Mutations in a nanobody designed against a DNA polymerase beta-like region

The starting design is a 124-residue nanobody (VHH) that lies across helix and strand residues of its target, the DNA polymerase beta-like region of a Methanospirillum hungatei protein. All structures here are computed rather than measured, and every effect reflects an interface score from a structure prediction model.

Target sequence: MYVKNIQEIPLNNSRIKDAIERYLTLIRKKYEDRIEEFILYGSVARSENNEKSDVNLLTIGTDDSCEVEFDIIGLSFDVFMETGIDISPKYRSRKQFDEYCSFSFLQNVIHDGVRIA

Starting nanobody: QVQLQESGGGLVQAGGSLKLSCTASGLSSSIEVMGWFRQIARKKREFVASINIGDGKTNYLDSVKGRFIISRDDAKNTLYLQMNSLKPEDTAVYYCAAGLVLSRRGDYLLFLYWGQGTQVTVSS

Structure prediction before any mutation:
Amino acid sequence: MYVKNIQEIPLNNSRIKDAIERYLTLIRKKYEDRIEEFILYGSVARSENNEKSDVNLLTIGTDDSCEVEFDIIGLSFDVFMETGIDISPKYRSRKQFDEYCSFSFLQNVIHDGVRIA
Amino acid sequence: QVQLQESGGGLVQAGGSLKLSCTASGLSSSIEVMGWFRQIARKKREFVASINIGDGKTNYLDSVKGRFIISRDDAKNTLYLQMNSLKPEDTAVYYCAAGLVLSRRGDYLLFLYWGQGTQVTVSS
Repeated sequence: MYVKNIQEIPLNNSRIKDAIERYLTLIRKKYEDRIEEFILYGSVARSENNEKSDVNLLTIGTDDSCEVEFDIIGLSFDVFMETGIDISPKYRSRKQFDEYCSFSFLQNVIHDGVRIA
Repeated sequence: QVQLQESGGGLVQAGGSLKLSCTASGLSSSIEVMGWFRQIARKKREFVASINIGDGKTNYLDSVKGRFIISRDDAKNTLYLQMNSLKPEDTAVYYCAAGLVLSRRGDYLLFLYWGQGTQVTVSS
């Protein structure tokens, strides 16, 4: 269950905004139509973060292979080198996400998730 | 550096109209959506309207549908909100915002950048 969400990232975290933009750009450039959505969760999504907080991002795509997850870990490292922000990536295919949505981890991600319609 | 500047707010009689403008500078090519929010003093900001830059898809708060029209001028990098049939409950500070589209359907938005706000006051 998605919750509509509006997120203002605190001003002193302008690097977090840059990191999120860059990360999404890199993933979309590589995978294009194979990415269905991103879900921001955790302390940044709740506006409870500090300067050392990881940015937790779940990527949902069409591919079932683990190759995508390895690639996004590499892309998150590239973002860290450029911005100093540690993005903690997770990947699930749409099939995996729908199959496991009742698990407590994914329910916490959905509960924390930022979504605006 | 991203800067969003609202203008066009003011005092208007109930039933009247106002058009808000938002001039954007410094937006990267990765920005995919712009929108308007409003805030009554000491309350949470509430979404009013959005327009997706790529396909022009719009979304509206239910209470403003049919009265407010969001649009943008790509050449001037300017976002507009035409507000018609204004009611006293529309009184708020209106904020321009810009952000990212997190889903392919265009229905999951993340707003990262915000303007300073412009006051709209609707008198009875």

Numbering is sequential along each chain rather than by an antibody scheme, and residues belong to the nanobody unless marked as the target's. The third binding loop, CDR3, makes most of the contacts, reaching from the target's Lys17 to Arg28 helix across its strands to target Arg115. In CDR1, Ser28 and Ser30 hydrogen-bond to target Glu21, and Glu32 forms a salt bridge with target Arg28. Framework residues Phe37, Arg45, Phe47 and Trp114 meet target Ile6 and Glu8.

1. The mutant p.Tyr108Phe + p.Tyr113Phe alters CDR3. Tyr108 rests on target Ile39, Val114 and Arg115, hydrogen-bonding to the backbone of the last two; Tyr113 lies against target Lys17 and Glu21 and hydrogen-bonds to the latter. The mutant is far inferior to the starting design by the score. It cannot be placed reliably, which suggests that one or both hydroxyl groups help hold the loop.

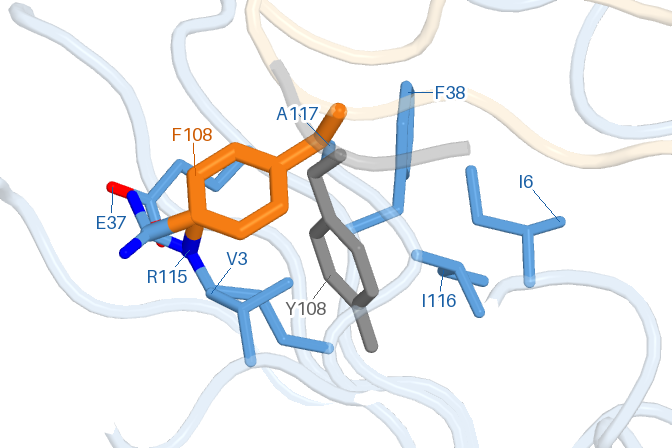
The p.Tyr108Phe site with target residues including Glu37, Phe38 and Arg115; the old side chain is gray, the new one orange and the target's residues blue. These views use one predicted model apiece and draw its polar contacts as dashes; the description keeps to bonds found in a majority of the models.

2. In p.Asp55Gly + p.Leu112Met, CDR2 residue Asp55 has no persistent target contact, while CDR3 residue Leu112 touches target Ile9, Lys17 and Glu21. The pair is predicted to improve binding and becomes the running best. Gly55 stays uninvolved, but Met112 keeps the leucine's contacts and adds target Ile20. Phe37 also gains target Glu8, and Tyr108 gains target Asn5 and a hydrogen bond to the target's Gly113 backbone. The longer methionine may fill its nonpolar site better, although neither mutation is tested alone.

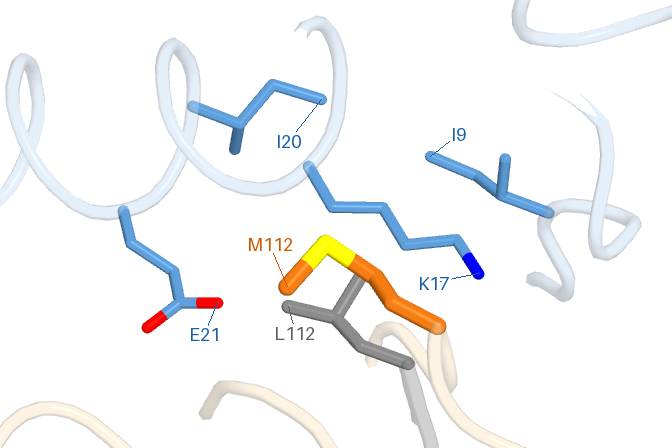
The p.Leu112Met site with target Ile9, Lys17, Ile20 and Glu21.

3. The mutations p.Val101Thr + p.Arg104Asp fall in CDR3. Val101 hydrogen-bonds through its backbone to target Arg28; Arg104 touches target Asp33 and Glu36 and pairs backbones with the latter. Binding is predicted to be severely impaired, and no dependable pose emerges. Repulsion between Asp104 and the target's acids is plausible, though the threonine may contribute.

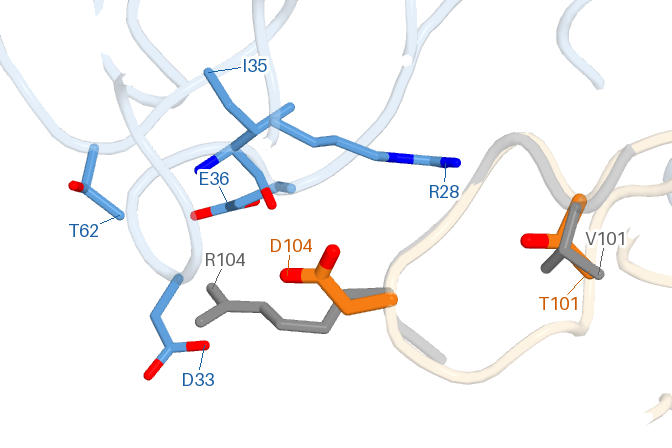
The p.Val101Thr + p.Arg104Asp sites, overlaid on the earlier pose, with target Arg28, Asp33 and Glu36.

4. In p.Leu100Arg + p.Leu110Val, both CDR3 leucines touch the target: Leu100 at Glu21, and Leu110 at Gln7, Ile9 and Leu40. By the score, the mutant is greatly inferior to the running best. Its placement is uncertain; arginine may fit poorly against the helix, or valine may be too short for the nonpolar patch.

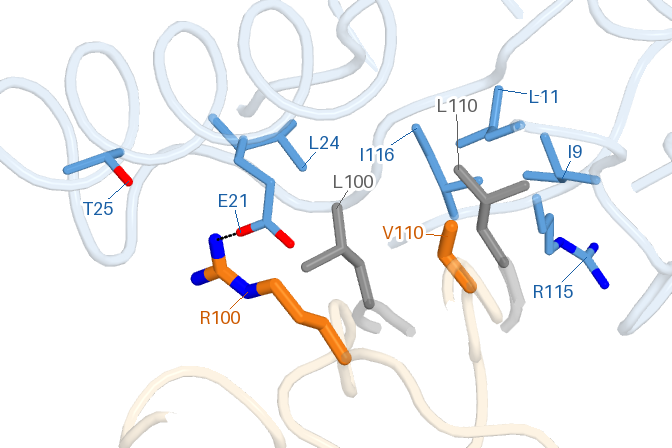
The p.Leu100Arg + p.Leu110Val sites with target Ile9, Glu21 and Leu24.

5. The mutant p.Ser28Phe + p.Leu110Met replaces the same leucine and a CDR1 serine that hydrogen-bonds to target Glu21. A large impairment of binding is predicted, with no trustworthy pose. Phenylalanine cannot make the serine's side-chain hydrogen bond, and methionine lacks leucine's branched shape; either could matter.

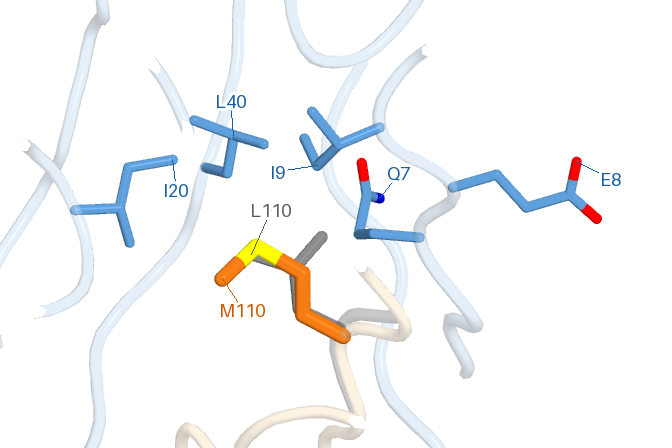
The p.Leu110Met site with target Gln7, Ile9 and Leu40.

6. The mutation p.Leu102Lys changes a CDR3 residue that both pairs backbones with target Phe38 and rests against it. The score ranks this mutant as far inferior, and its position on the target is unresolved. A charged amine is probably costly to bury beside the aromatic ring.

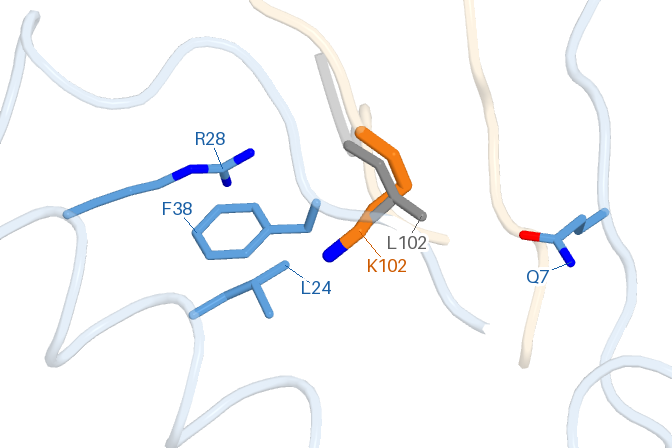
The p.Leu102Lys site, overlaid on the earlier pose, with target Leu24, Arg28 and Phe38.

7. With p.Leu110Glu, an acid replaces the leucine lying on target Gln7, Ile9 and Leu40. This is predicted to impair binding greatly. No reliable complex results, probably because a carboxylate would shed its water only to face largely nonpolar side chains.

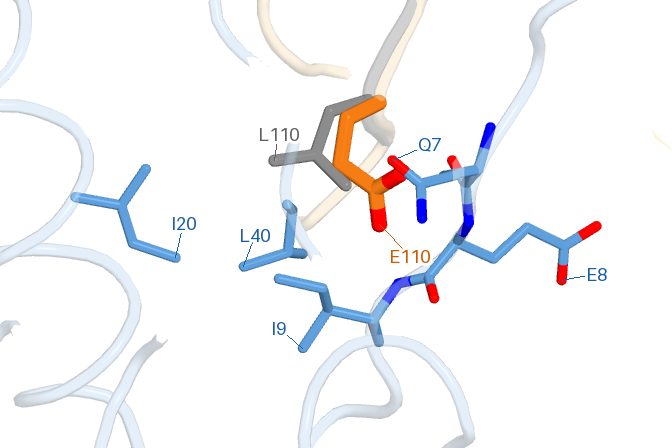
The p.Leu110Glu site, overlaid on the earlier pose, with target Gln7, Ile9 and Leu40.

8. The mutation p.Leu102Tyr puts an aromatic residue in place of the leucine against target Phe38. The mutant is much inferior by the score and has no settled pose. Together with the lysine result, this suggests a site suited to a compact nonpolar side chain.

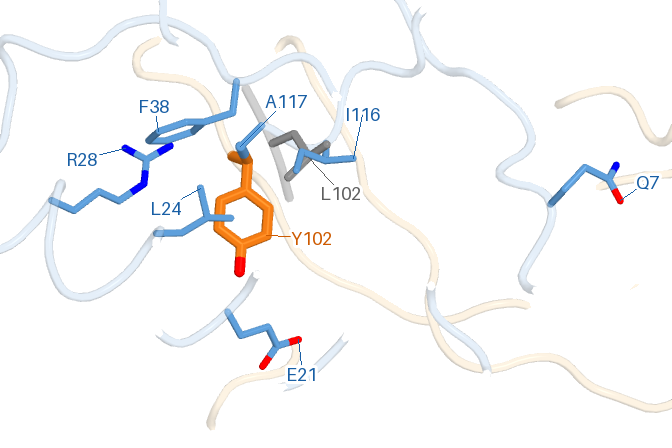
The p.Leu102Tyr site with target Leu24, Arg28 and Phe38.

9. Here p.Tyr108Phe is made alone. In the running best, Tyr108 touches target Asn5, Gln7 and Ile39, and hydrogen-bonds to target Gln7 and the backbone of target Leu40 and Gly113. Removing its hydroxyl is predicted to impair binding severely. Phe108 retains only the contact with target Asn5, so the hydroxyl probably anchors the ring. Its loss may also explain mutant 1.

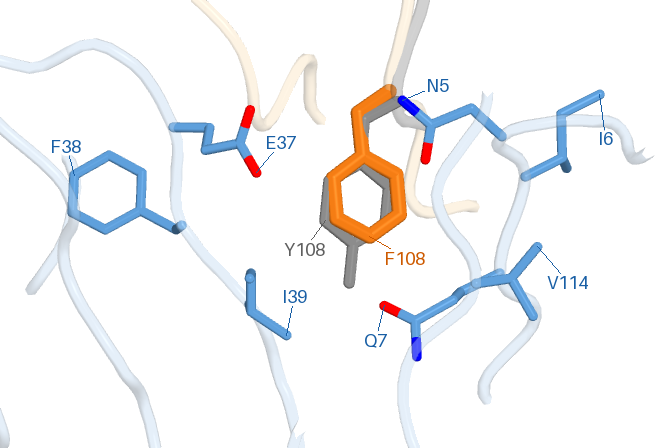
The p.Tyr108Phe site with target Asn5, Gln7 and Ile39.

10. In p.Leu109His + p.Tyr113Leu, CDR3 residue Leu109 pairs its backbone with target Asn5 and Gln7, while Tyr113 meets target Lys17 and Glu21. The score places the mutant far below the running best, and no pose is convincing. Leucine cannot reproduce the tyrosine's hydrogen bond to target Glu21, and histidine might disturb the strand pairing.

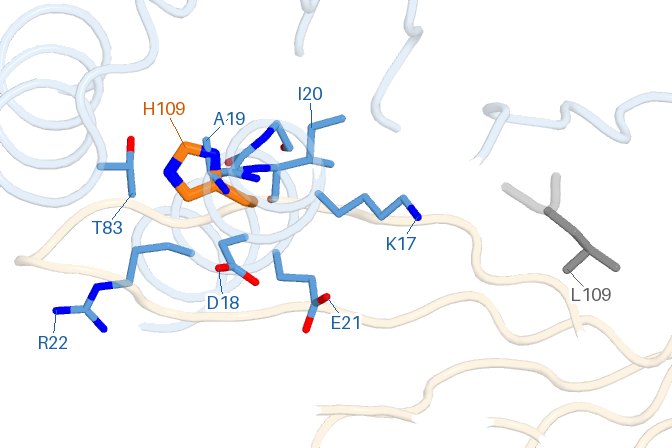
The p.Leu109His site, overlaid on the earlier pose, with target residues including Lys17, Ile20 and Glu21.

11. The mutation p.Met112Asp replaces the methionine that contacts target Ile9, Lys17, Ile20 and Glu21. Predicted binding is heavily impaired, and the complex is poorly defined. Aspartate is probably too short and polar to cover the isoleucines, and it brings negative charge near target Glu21.

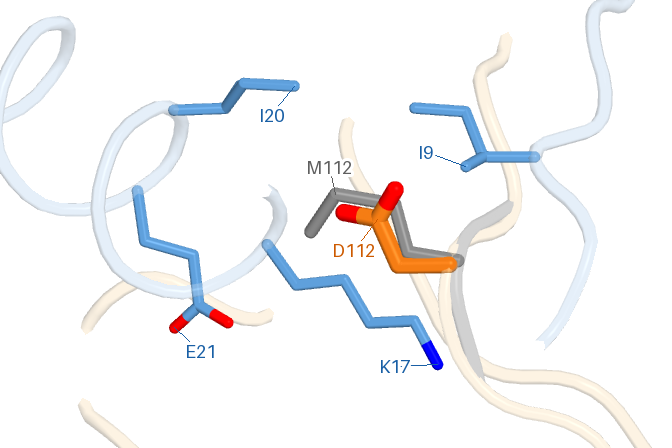
The p.Met112Asp site, overlaid on the earlier pose, with target Ile9, Lys17, Ile20 and Glu21.

12. The mutation p.Val101Ile enlarges a residue whose only target contact is a backbone hydrogen bond to Arg28. The mutant is superior by the score and becomes the running best. Ile101 makes the same bond and nothing new, so the contacts do not explain the gain.

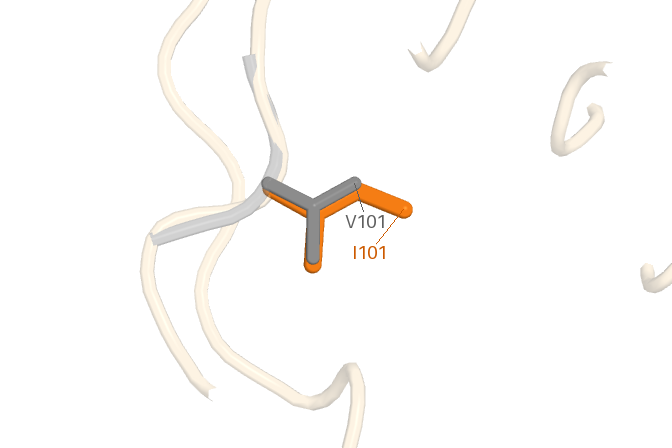
The p.Val101Ile site, with no target residue near enough to be drawn.

13. The mutant p.Ile101Trp + p.Tyr113Arg alters that isoleucine, bonded to target Arg28, and the tyrosine against target Lys17 and Glu21. It is predicted to impair binding greatly and cannot be positioned with confidence. Tryptophan may crowd the loop, or arginine, despite its attraction to glutamate, may be a poor substitute for a ring beside the target's lysine.

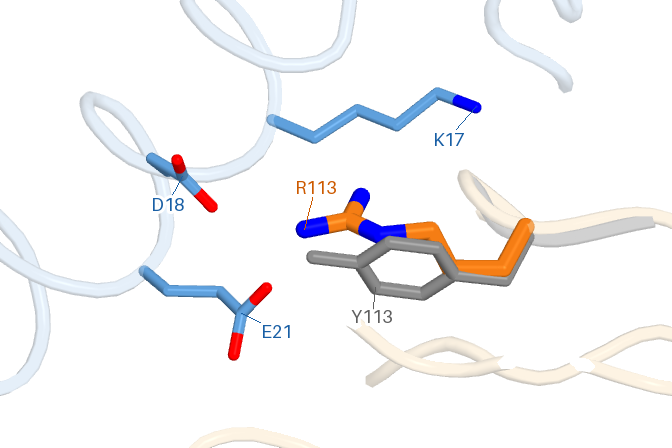
The p.Tyr113Arg site, overlaid on the earlier pose, with target Lys17, Asp18 and Glu21.

14. With p.Leu100Ala, the side chain resting on target Glu21 shrinks to a methyl group. This mutant is inferior by the score. Ala100 only grazes target Leu24, while Leu102 gains contact with that residue and Tyr108 with target Glu37. These additions apparently do not make up for the lost packing against the helix.

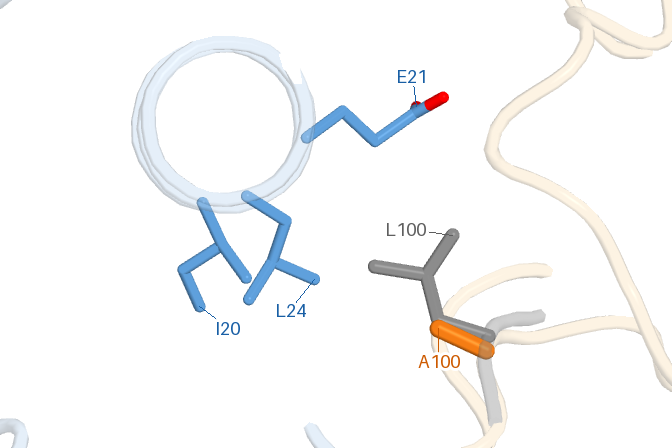
The p.Leu100Ala site with target Ile20, Glu21 and Leu24.

15. In p.Leu100Arg + p.Tyr113Ser, both original residues lie against target Glu21, and the tyrosine also touches target Lys17. The prediction is a severe impairment of binding, without a reliable pose. Serine offers a hydroxyl but lacks tyrosine's reach and surface, and its effect cannot be separated from the arginine's.

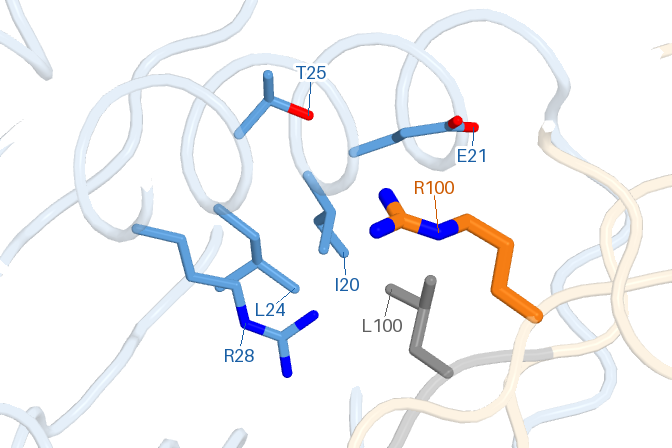
The p.Leu100Arg site with target Glu21, Leu24 and Arg28.

16. The mutant p.Leu100Arg + p.Gly106Val changes the leucine on target Glu21 and a CDR3 glycine that brushes target Tyr2 and Val3. It is far inferior by the score, with uncertain placement. Valine may restrict a turn in the loop. Arg100, never tested alone, also appears in mutants 4 and 15 and may be repelled by target Arg28.

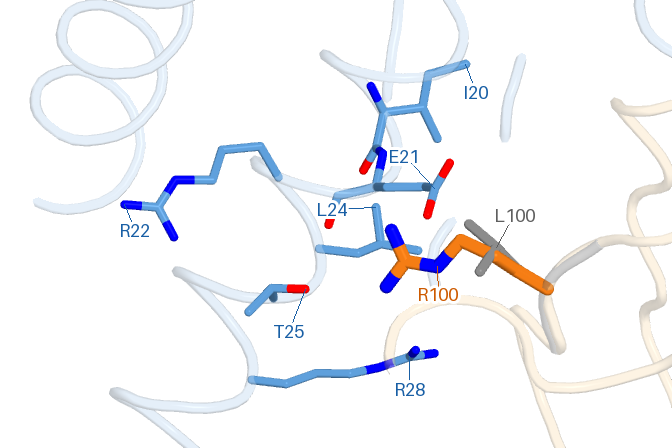
The p.Leu100Arg site, overlaid on the earlier pose, with target Glu21, Leu24 and Arg28.

17. In p.Asn52Tyr + p.Asp107Glu, CDR2 residue Asn52 only skims target Tyr2. CDR3 residue Asp107 touches target Val3 and Lys4, pairs backbones with target Lys4 and Asn5, and sits near the like-charged target Glu37. Together the mutations are predicted to impair binding substantially. Tyr52 finds no lasting contact, and Glu107 pairs with target Tyr2 instead. Tyr108 exchanges target Gln7 for target Glu37, and Arg45 loses its salt bridge to target Glu8. Either mutation may have shifted the pairing with the target's N-terminal segment.

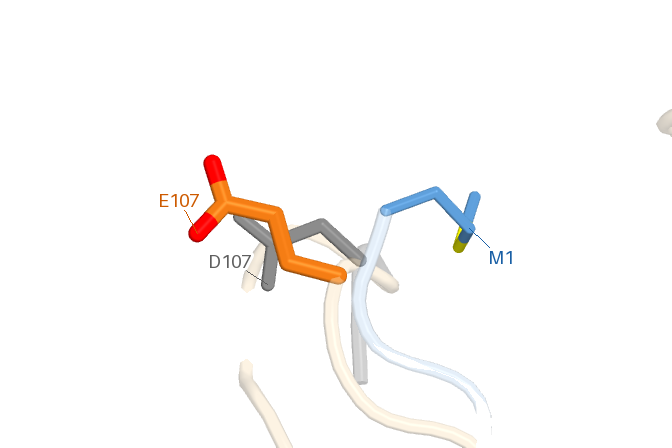
The p.Asp107Glu site, with the earlier binder overlaid on the new pose, and target Met1.

18. The mutant p.Glu32Gln + p.Arg104Asn replaces the glutamate salt-bridged to target Arg28 and the arginine that touches and pairs backbones with target Glu36. It is superior by the score and becomes the running best. Gln32 hydrogen-bonds to target Arg28, Asn104 keeps the arginine's contacts, and Arg105 gains a salt bridge to target Glu37. Neither original charge seems essential, and the new salt bridge may explain the gain, but neither mutation can be credited alone.

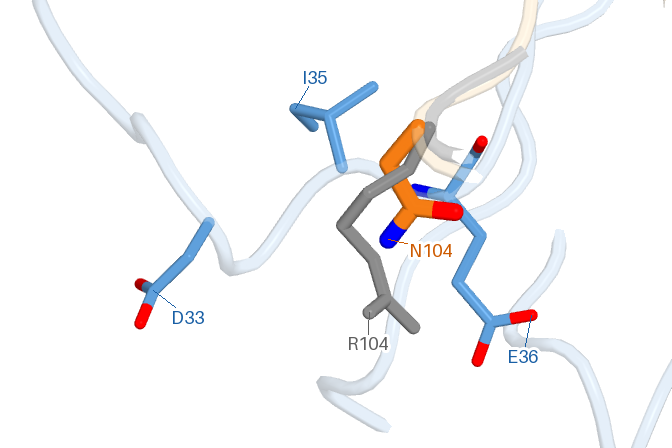
The p.Arg104Asn site with target Asp33, Ile35 and Glu36.

The best design overall is mutant 18, which carries p.Glu32Gln + p.Asp55Gly + p.Val101Ile + p.Arg104Asn + p.Leu112Met. It is far superior to the starting design by the score, and its interface is predicted with confidence.

Final nanobody: QVQLQESGGGLVQAGGSLKLSCTASGLSSSIQVMGWFRQIARKKREFVASINIGGGKTNYLDSVKGRFIISRDDAKNTLYLQMNSLKPEDTAVYYCAAGLILSNRGDYLLFMYWGQGTQVTVSS

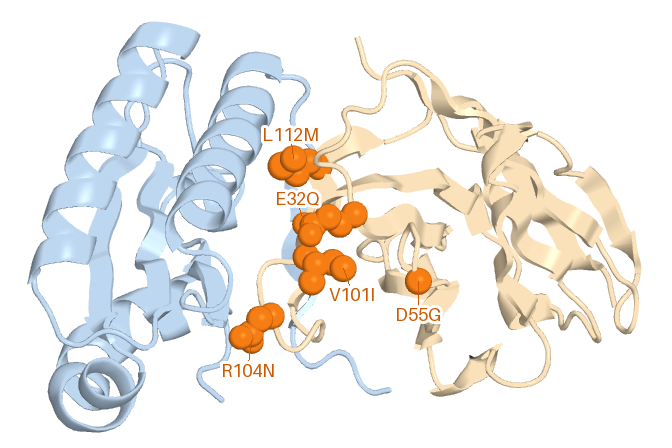
The final complex, with the target pale blue, the binder pale orange and side chains that differ from the start as orange spheres.

The predictions favor a CDR3 that pairs its backbone with the target's strands and the adjoining N-terminal loop. Positions 102 and 104 pair with target Phe38 and Glu36, and positions 107, 109 and 111 with the target's Lys4 to Ile9 segment, which the framework also covers. The preferred side chains are leucine at 100, 102 and 110, isoleucine at 101, and methionine at 112 against target Ile9 and Ile20. Position 108 calls for tyrosine with its hydroxyl. On evidence from paired mutations only, the predictions also favor keeping Ser28 and Tyr113 on target Glu21 and Asp107 in the paired segment, with neutral amides at 32 and 104 and Arg105 facing target Glu37.

The clearest things to avoid are lysine or tyrosine at 102, acids at 110 or 112, phenylalanine at 108 and, less severely, alanine at 100. Arginine at 100 and aspartate at 104 are also suspect, although each is tested only alongside another mutation.